# Fitting a nanobody to a DUF3244 domain

The target is a DUF3244 domain-containing protein, and the sequence here may be just one domain of it. Its binding site spans several strands, a neighboring loop and the start of the chain. The binder is a nanobody with three binding loops, CDR1, CDR2 and CDR3.

Target: MKEVSLPAAIVHLSVVLPRFSEVGSYNVNVSKDKTGSQIIATGAGNAVERDGGKVSVNVMLDLRAAKPGAYFLATVRGTDNGTYYYPLKIN

Starting nanobody: EVQLVESGGGLVQAGGSLGLSCSASGLTVSEYLMGWYRQAPGKQREFVARIQWVGNIDYADTVKGRFTISRDNAKNTVYLQMNSLKPEDTAVYYCSSEEFGEYEYWGQGTLVTVSS

A model of the two together, with the target as the first chain:
Amino acid sequence: MKEVSLPAAIVHLSVVLPRFSEVGSYNVNVSKDKTGSQIIATGAGNAVERDGGKVSVNVMLDLRAAKPGAYFLATVRGTDNGTYYYPLKIN
Amino acid sequence: EVQLVESGGGLVQAGGSLGLSCSASGLTVSEYLMGWYRQAPGKQREFVARIQWVGNIDYADTVKGRFTISRDNAKNTVYLQMNSLKPEDTAVYYCSSEEFGEYEYWGQGTLVTVSS
């Protein structure tokens, strides 16, 4: 899994979800571990189908207080809390 | 070069069971989002099951409790155990890998036919 790199700043992300993901409400969290404990940032957005059939959600995350290091980005599906984790580096 | 090869498809009676395998080369299955999808004749391809690089699992509602996804990291292989099969499970089943919804890789598919 390729690691995404983000600055310790306010960021605007377009997160592409797995194929055939539901549209609708999602939360996007940044946490220190893959259990979702100690969430350091959270954002919410509405996932929509884009050109080419991809489903993506736009969120704003405030990472200004984050120390540089390894994190996890999590997408949380609003209907059932289905959660996917992605490796994230903050510089 | 990534290659995904499905096997295990066949003809089975309703209520029966069937196990599918997806052998991978060119990638390590424990490092990717691995999934099973299916396409019935005249229908769109649909999600069946995913296993995340972190080990968490997600299923389509229509297969929960009947299908089990798993992986064997030593064999670099992903499995789909299908129990309590129904005629509506008839489809070509595809193994897939993806990374942030990009760099999609698909196998050639394996046909599962469930007779009533």

None of these binders has been made or tested, so every structure and outcome is computed. Numbering runs sequentially along each chain, not by an antibody scheme. Each variant mutates the incumbent, the best design so far, and is compared with it.

## Around the target's Arg19, Tyr84 and N-terminus

Does alanine in place of Ser96 help or harm binding? Neither, really: the prediction is about the same, and the incumbent stays. Neither side chain at this CDR3 position touches the target steadily. A few packing contacts lapse elsewhere, including binder Glu104 against target Arg19, at no apparent cost.

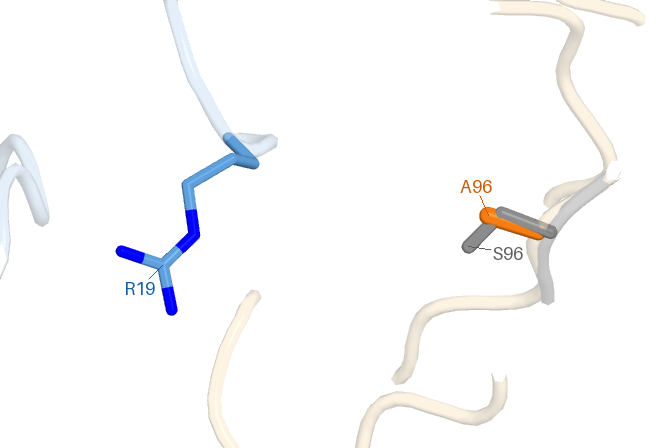
Alanine in place of Ser96 near target Arg19, with the old side chain gray, the new one orange and target residues blue. In every panel, a dashed line is a polar contact in that particular model; the text counts only contacts that most of the models share.

Does methionine in place of Gln52 weaken or strengthen the grip? It greatly weakens the predicted grip and is dropped. In CDR2, glutamine hydrogen-bonds to the backbone of target Thr83 and Tyr85 while resting against Tyr84. Methionine keeps only the packing, and binder Trp53 also loses its bond to target Tyr85. This stretch of strand probably needs a polar partner for its backbone.

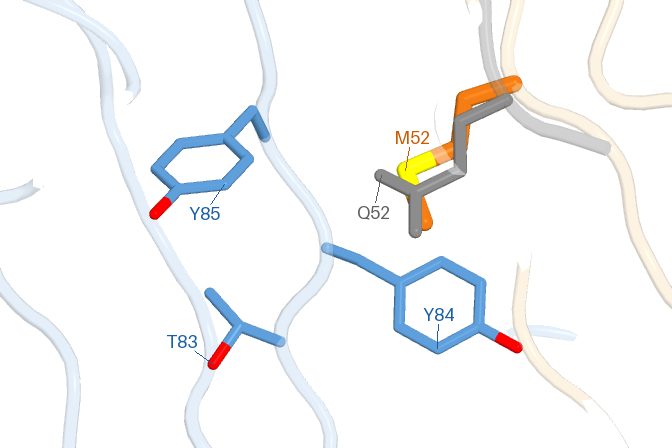
Methionine in place of Gln52, with target Thr83, Tyr84 and Tyr85.

Could glutamine in place of Phe100, with asparagine in place of Glu104, weaken the interaction? Unlikely; the pair is predicted to strengthen it and becomes the incumbent. In CDR3, Gln100 retains phenylalanine's packing against target Met1, Lys2 and Tyr86, gives up Val4, and adds a hydrogen bond to the Lys2 backbone. Asn104 only grazes target Arg19, where glutamate formed a salt bridge. The new bond may outweigh that loss, but neither mutation can be credited alone.

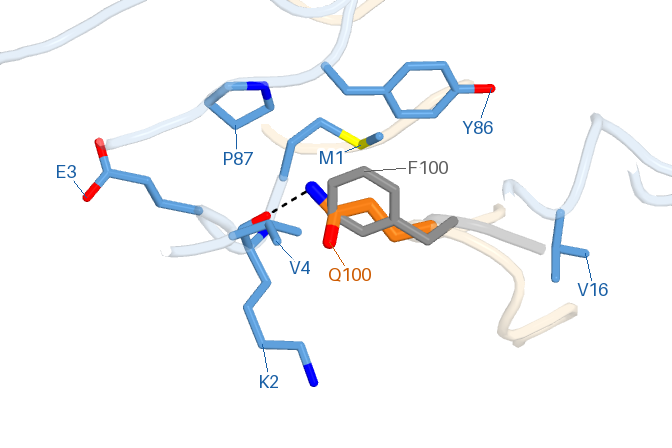
Glutamine in place of Phe100, with target residues including Met1, Lys2, Val4 and Tyr86.

Is the variant with serine in place of Asp58 expected to keep, gain or lose binding? It is predicted to lose a great deal and is discarded. This CDR2 aspartate forms a salt bridge with target Arg77, and both hydrogen-bonds to and leans on Tyr84. With serine, no reliable bound arrangement emerges. A short, uncharged side chain presumably cannot anchor this part of the site.

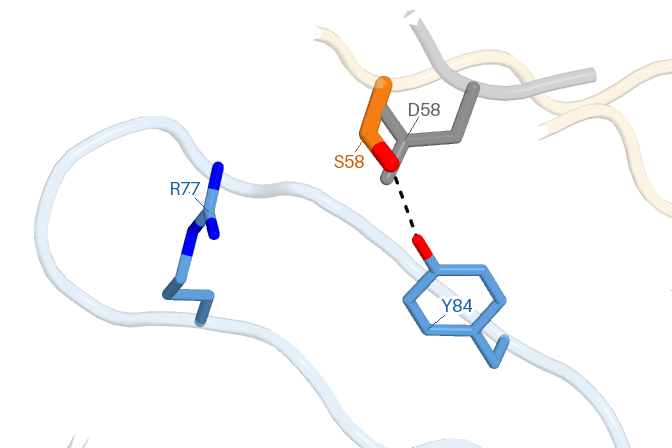
Serine in place of Asp58, with target Arg77 and Tyr84.

Does glutamine in place of Glu31 help or harm? Predicted binding hardly moves, so the incumbent stands. This CDR1 residue bonds to target Met1 backbone to backbone, which either amino acid can do. Binder Gln100 loses its bond to target Lys2 with little effect, a reason not to lean heavily on that contact.

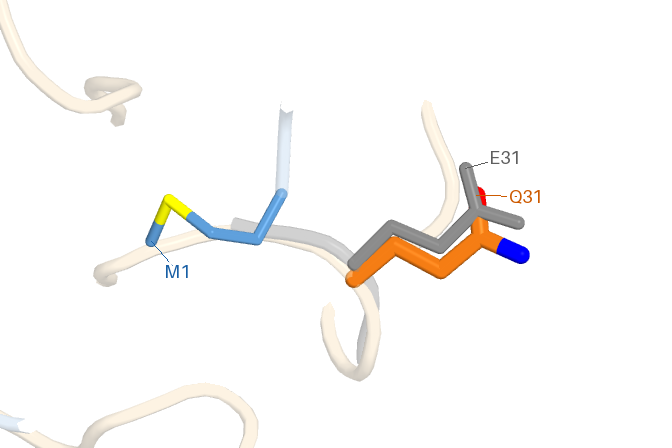
Glutamine in place of Glu31, with target Met1.

## The target's basic residues and strand surface

Does isoleucine in place of Val54, with glutamate in place of Tyr103, loosen or tighten the hold? The modelled hold tightens, making this the incumbent. In CDR2, isoleucine packs against target Lys34 and Tyr85 as valine did, though a backbone bond to Lys34 disappears. In CDR3, tyrosine bonded to the backbone of target Leu17 and lay against Pro18, Arg19 and Lys54; glutamate instead forms salt bridges with Arg19 and Lys54. Charge pairing is a plausible source of the gain, though isoleucine may contribute.

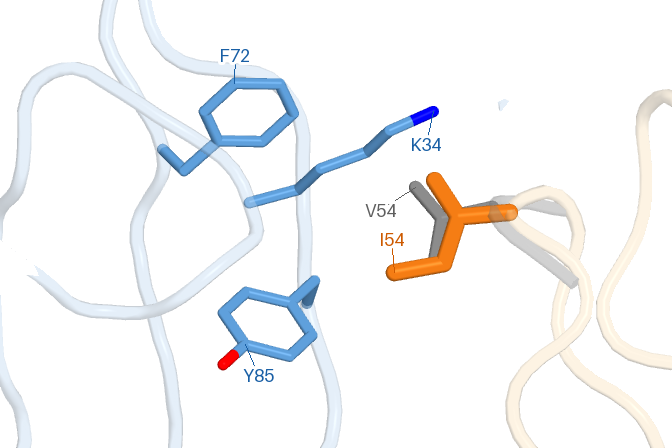
Isoleucine in place of Val54, with target Lys34, Phe72 and Tyr85.

Could asparagine in place of Leu33, with phenylalanine in place of Gln100, weaken the interaction? Yes, the predicted loss is large, and neither is kept. Leu33 in CDR1 covers target Pro18 and Tyr84, whereas asparagine merely brushes Met1, Tyr84 and Tyr86. Gln100, which in this incumbent bonds to the backbone of target Val16, gives way to a ring lying against Val4, Val15, Leu73 and Tyr86. That extra packing apparently cannot repay what is lost.

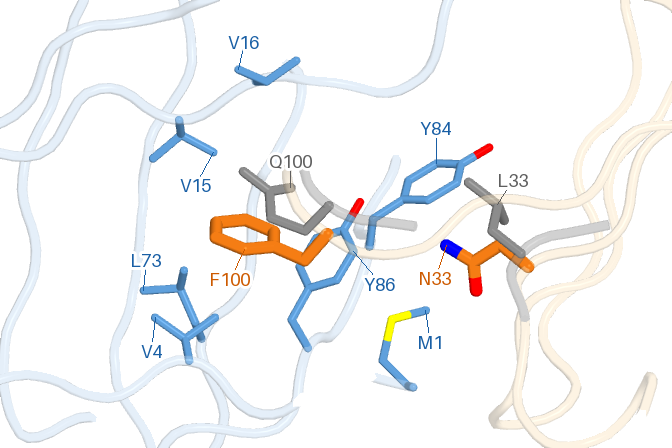
Phenylalanine in place of Gln100 and asparagine in place of Leu33, with target residues including Val4, Val16, Tyr84 and Tyr86.

With methionine in place of Gly101 and glutamine in place of Glu103, is binding expected to hold, rise or fall? It is expected to fall, so the incumbent stays. Methionine settles against target Val16, which glycine scarcely reaches. Gln103, however, loses the salt bridges to target Arg19 and Lys54 and finds no stable partner. This supports a role for the negative charge, although replacing glycine may also disturb CDR3.

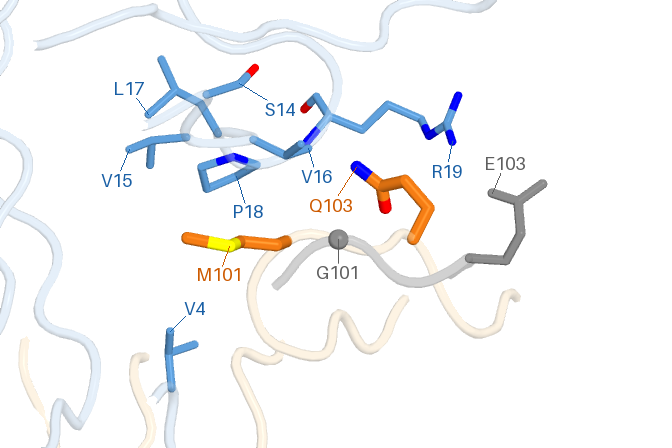
Methionine in place of Gly101 and glutamine in place of Glu103, with target residues including Val16, Pro18 and Arg19.

Does glutamate in place of both Leu33 and Asp58 help or harm? It harms predicted binding severely and is set aside. Glu33 gains a hydrogen bond to target Tyr84 but leaves Pro18. Glu58 keeps the salt bridge to target Arg77 yet loses Tyr84, and binder Arg50 no longer bonds to that tyrosine either. Aspartate's shorter reach may matter, as may leucine's nonpolar cover; the pair does not separate them.

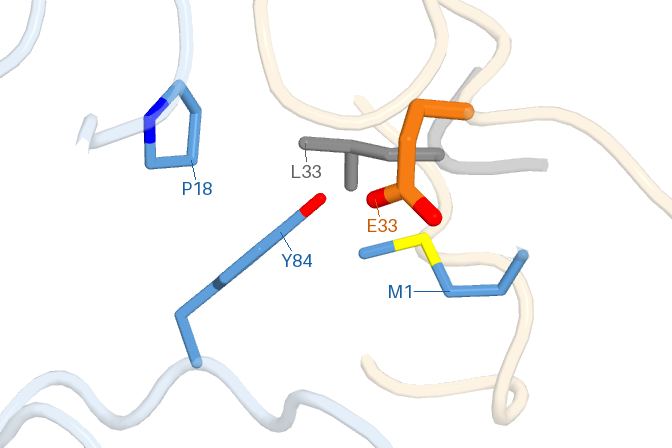
Glutamate in place of Leu33, with target Met1, Pro18 and Tyr84.

Does aspartate in place of Gln52, with phenylalanine in place of Gln100, weaken or strengthen the grip? The computed grip is far weaker, and the incumbent remains. Asp52 still bonds to the backbone of target Tyr85 but loses Thr83 and Tyr84, suggesting that length matters along with polarity. Phe100 packs against target Met1, Val4 and Tyr86 but cannot supply glutamine's bond to Val16. Either mutation could be responsible.

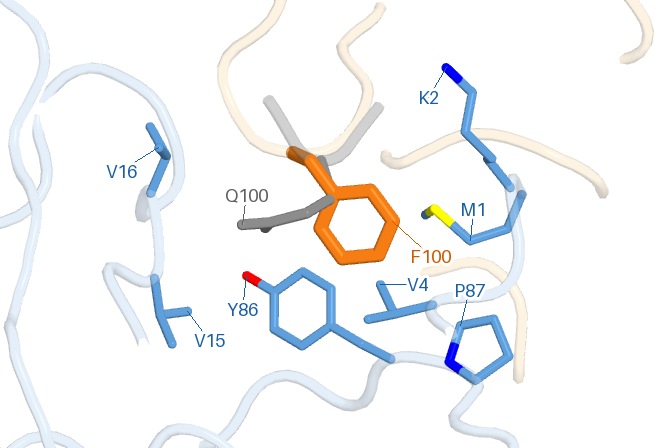
Phenylalanine in place of Gln100, with target residues including Met1, Val4, Val16 and Tyr86.

## The target's Pro18 and its aromatic neighbors

Could tyrosine in place of Arg50 weaken the interaction? Yes, sharply in the prediction, so arginine stays. From CDR2, it lies across target Pro18 and Tyr84 and hydrogen-bonds to Tyr84 and the Arg19 backbone, despite sitting near the like-charged Arg77. Tyrosine retains only Pro18, and binder Asp58 loses its hold on target Tyr84. A rigid ring probably fits poorly here.

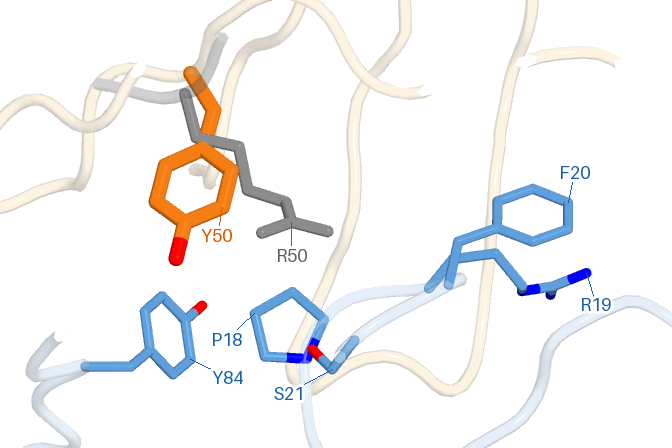
Tyrosine in place of Arg50, with target Pro18 to Ser21 and Tyr84.

Is isoleucine in place of Arg50 expected to keep, gain or lose binding? A heavy loss is predicted, and it is not adopted. Isoleucine touches target Pro18 and Tyr84 but makes no hydrogen bonds, and binder Leu33 slips off Tyr84. Binder Tyr37 picks up the backbone of target Arg19 without rescuing the variant. The short, branched shape may be part of the problem.

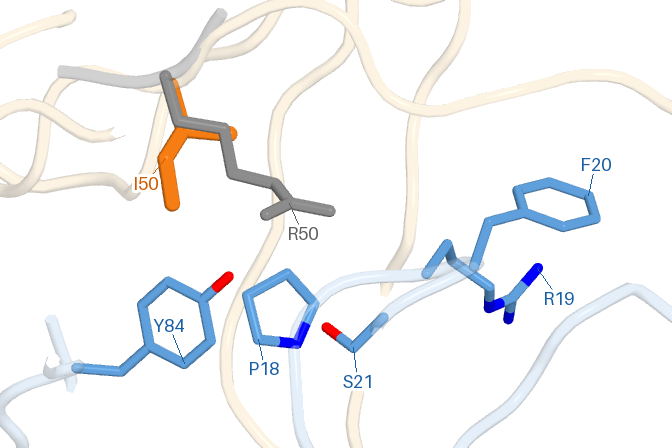
Isoleucine in place of Arg50, with target Pro18 to Ser21 and Tyr84.

Does serine in place of Leu33, with tyrosine in place of Trp53, help or harm? It does great harm to predicted binding, and both are dropped. Trp53 in CDR2 spreads over target Met1, Phe72, Tyr85, Tyr86 and Pro87 and bonds to the Tyr85 backbone, while Leu33 covers Pro18 and Tyr84. The variant has no trustworthy modelled placement, perhaps because shrinking both removes too much nonpolar surface.

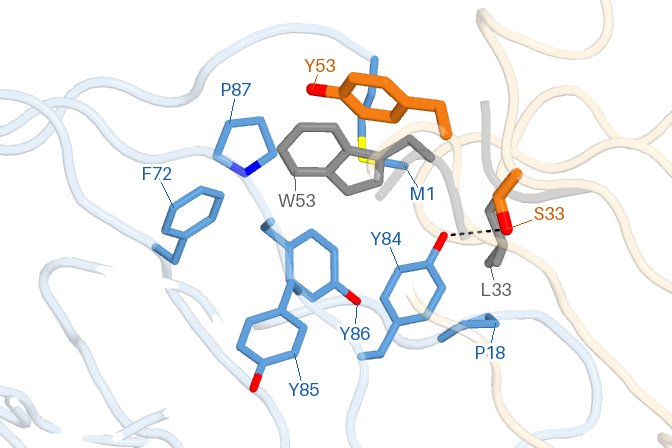
Tyrosine in place of Trp53 and serine in place of Leu33, with target residues including Pro18, Phe72 and Tyr84 to Pro87.

## CDR3 and its surroundings

Does arginine in place of Gly101, with tyrosine in place of Asn104, loosen or tighten the hold? The predicted hold loosens, leaving the incumbent unchanged. Arginine trades glycine's faint contact with target Val16 for a faint one with the like-charged Lys54. Tyr104 packs against target Arg19 more fully than asparagine, but binder Glu99 lets go of target Lys2. CDR3 may be shifting unfavorably.

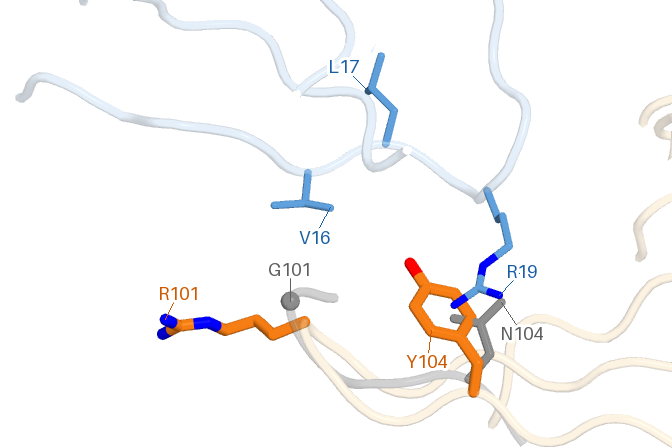
Arginine in place of Gly101 and tyrosine in place of Asn104, with target Val16, Leu17 and Arg19.

Could methionine in place of Arg50, with tyrosine in place of Asn104, weaken the interaction? Unlikely; it is predicted to stay similar, and the incumbent is retained. Methionine keeps the packing on target Pro18 and Tyr84, shedding arginine's hydrogen bonds and its closeness to Arg77. Tyr104 again rests on target Arg19, and binder Tyr37 bonds to that residue's backbone. Since isoleucine makes similar contacts and fares badly, a long, flexible chain may be what counts, unless Tyr104 is compensating.

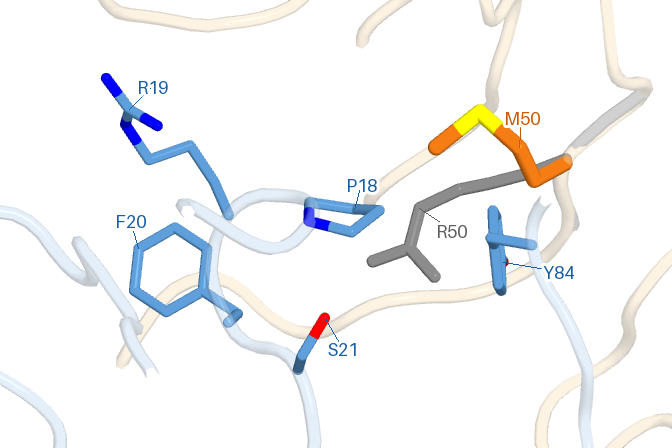
Methionine in place of Arg50, with target Pro18 to Ser21 and Tyr84.

Is glutamate in place of Met34 expected to keep, gain or lose binding? It is expected to gain, and it becomes the incumbent. Neither side chain at this CDR1 position has a lasting contact with the target, so the contacts do not explain the improvement.

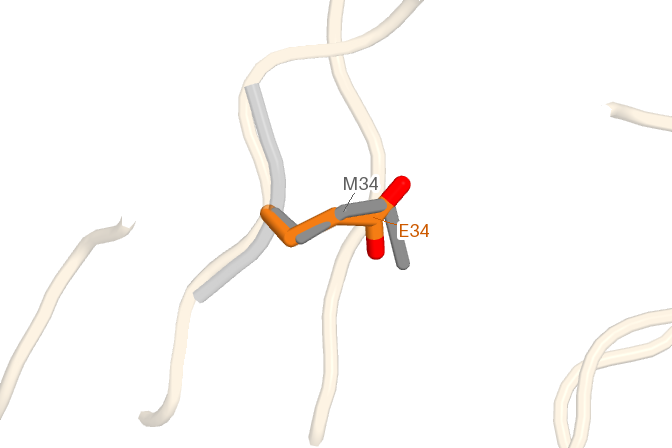
Glutamate in place of Met34, with no target residue close enough to draw.

Does tyrosine in place of Trp53, with glutamate in place of Gly101, help or harm? Predicted binding suffers badly, and neither is carried forward. Tyrosine only skims target Pro87, giving up tryptophan's broad footprint, and Glu101 loses even glycine's light touch on Val16. Binder Gln52 and Glu99 also lose their bonds to target Thr83 and Lys2, respectively. The smaller ring is a likely culprit, though it is not tried alone.

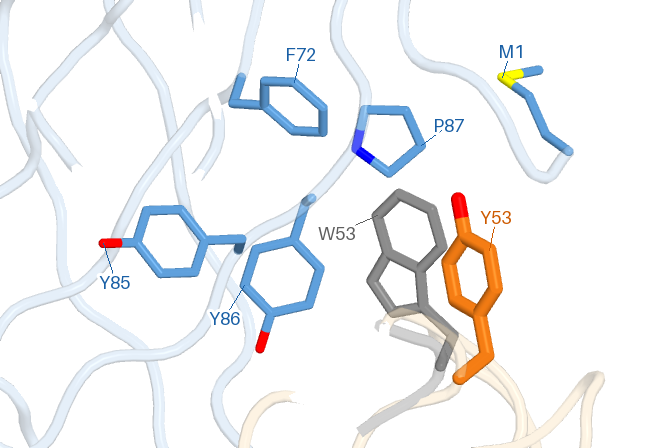
Tyrosine in place of Trp53, with target Met1, Phe72, Tyr85, Tyr86 and Pro87.

Does leucine in place of Tyr32, with phenylalanine in place of Gly101, weaken or strengthen the grip? It weakens the modelled grip greatly, so the incumbent stays. In CDR1, leucine grazes target Met1 just as tyrosine does. Phe101 reaches target Val4, but binder Glu99 again loses its bond to the Lys2 backbone. CDR3 may need glycine's small size or flexibility, although every replacement for it comes with another mutation.

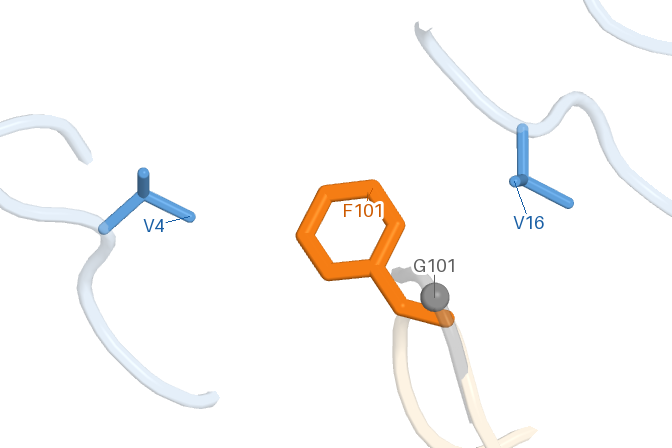
Phenylalanine in place of Gly101, with target Val4 and Val16.

## What the target wants from a binder

The best design carries glutamate in place of Met34, isoleucine in place of Val54, glutamine in place of Phe100, glutamate in place of Tyr103 and asparagine in place of Glu104. It is predicted to bind far better than the starting nanobody, with a confidently modelled interface.

Final nanobody: EVQLVESGGGLVQAGGSLGLSCSASGLTVSEYLEGWYRQAPGKQREFVARIQWIGNIDYADTVKGRFTISRDNAKNTVYLQMNSLKPEDTAVYYCSSEEQGEENYWGQGTLVTVSS

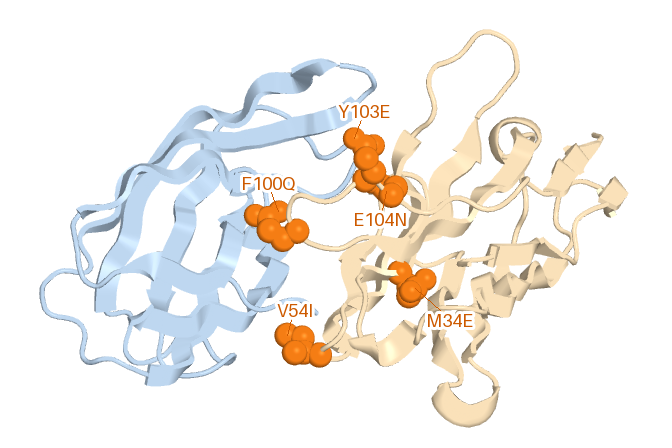
The final complex, with the target pale blue, the binder pale orange and side chains that differ from the start as orange spheres.

The predictions favor a CDR2 closely matched to the strand around target Tyr84. Binder Gln52 offers a long polar side chain to the strand's backbone, and Asp58 a short acid to target Arg77 and Tyr84. Binder position 50 appears to need a long, flexible chain: arginine, or possibly methionine alongside Tyr104. Paired mutations also favor the broad ring of binder Trp53 and the nonpolar Leu33 over target Pro18 and Tyr84.

In CDR3, again from paired mutations, the predictions favor glutamine at 100, glycine at 101 and an acid at 103, which pairs with target Lys54 in the final model. Binder Ile54 and Asn104 accompany gains without separate evidence, and Glu34 helps for no visible reason. The mild mutations at binder positions 31 and 96 are tolerated.

The predictions argue against ringed or branched side chains at binder position 50, shrinking Trp53, making Leu33 polar, enlarging Gly101, and giving up the hydrogen bonds of Gln52 or the charge of Asp58.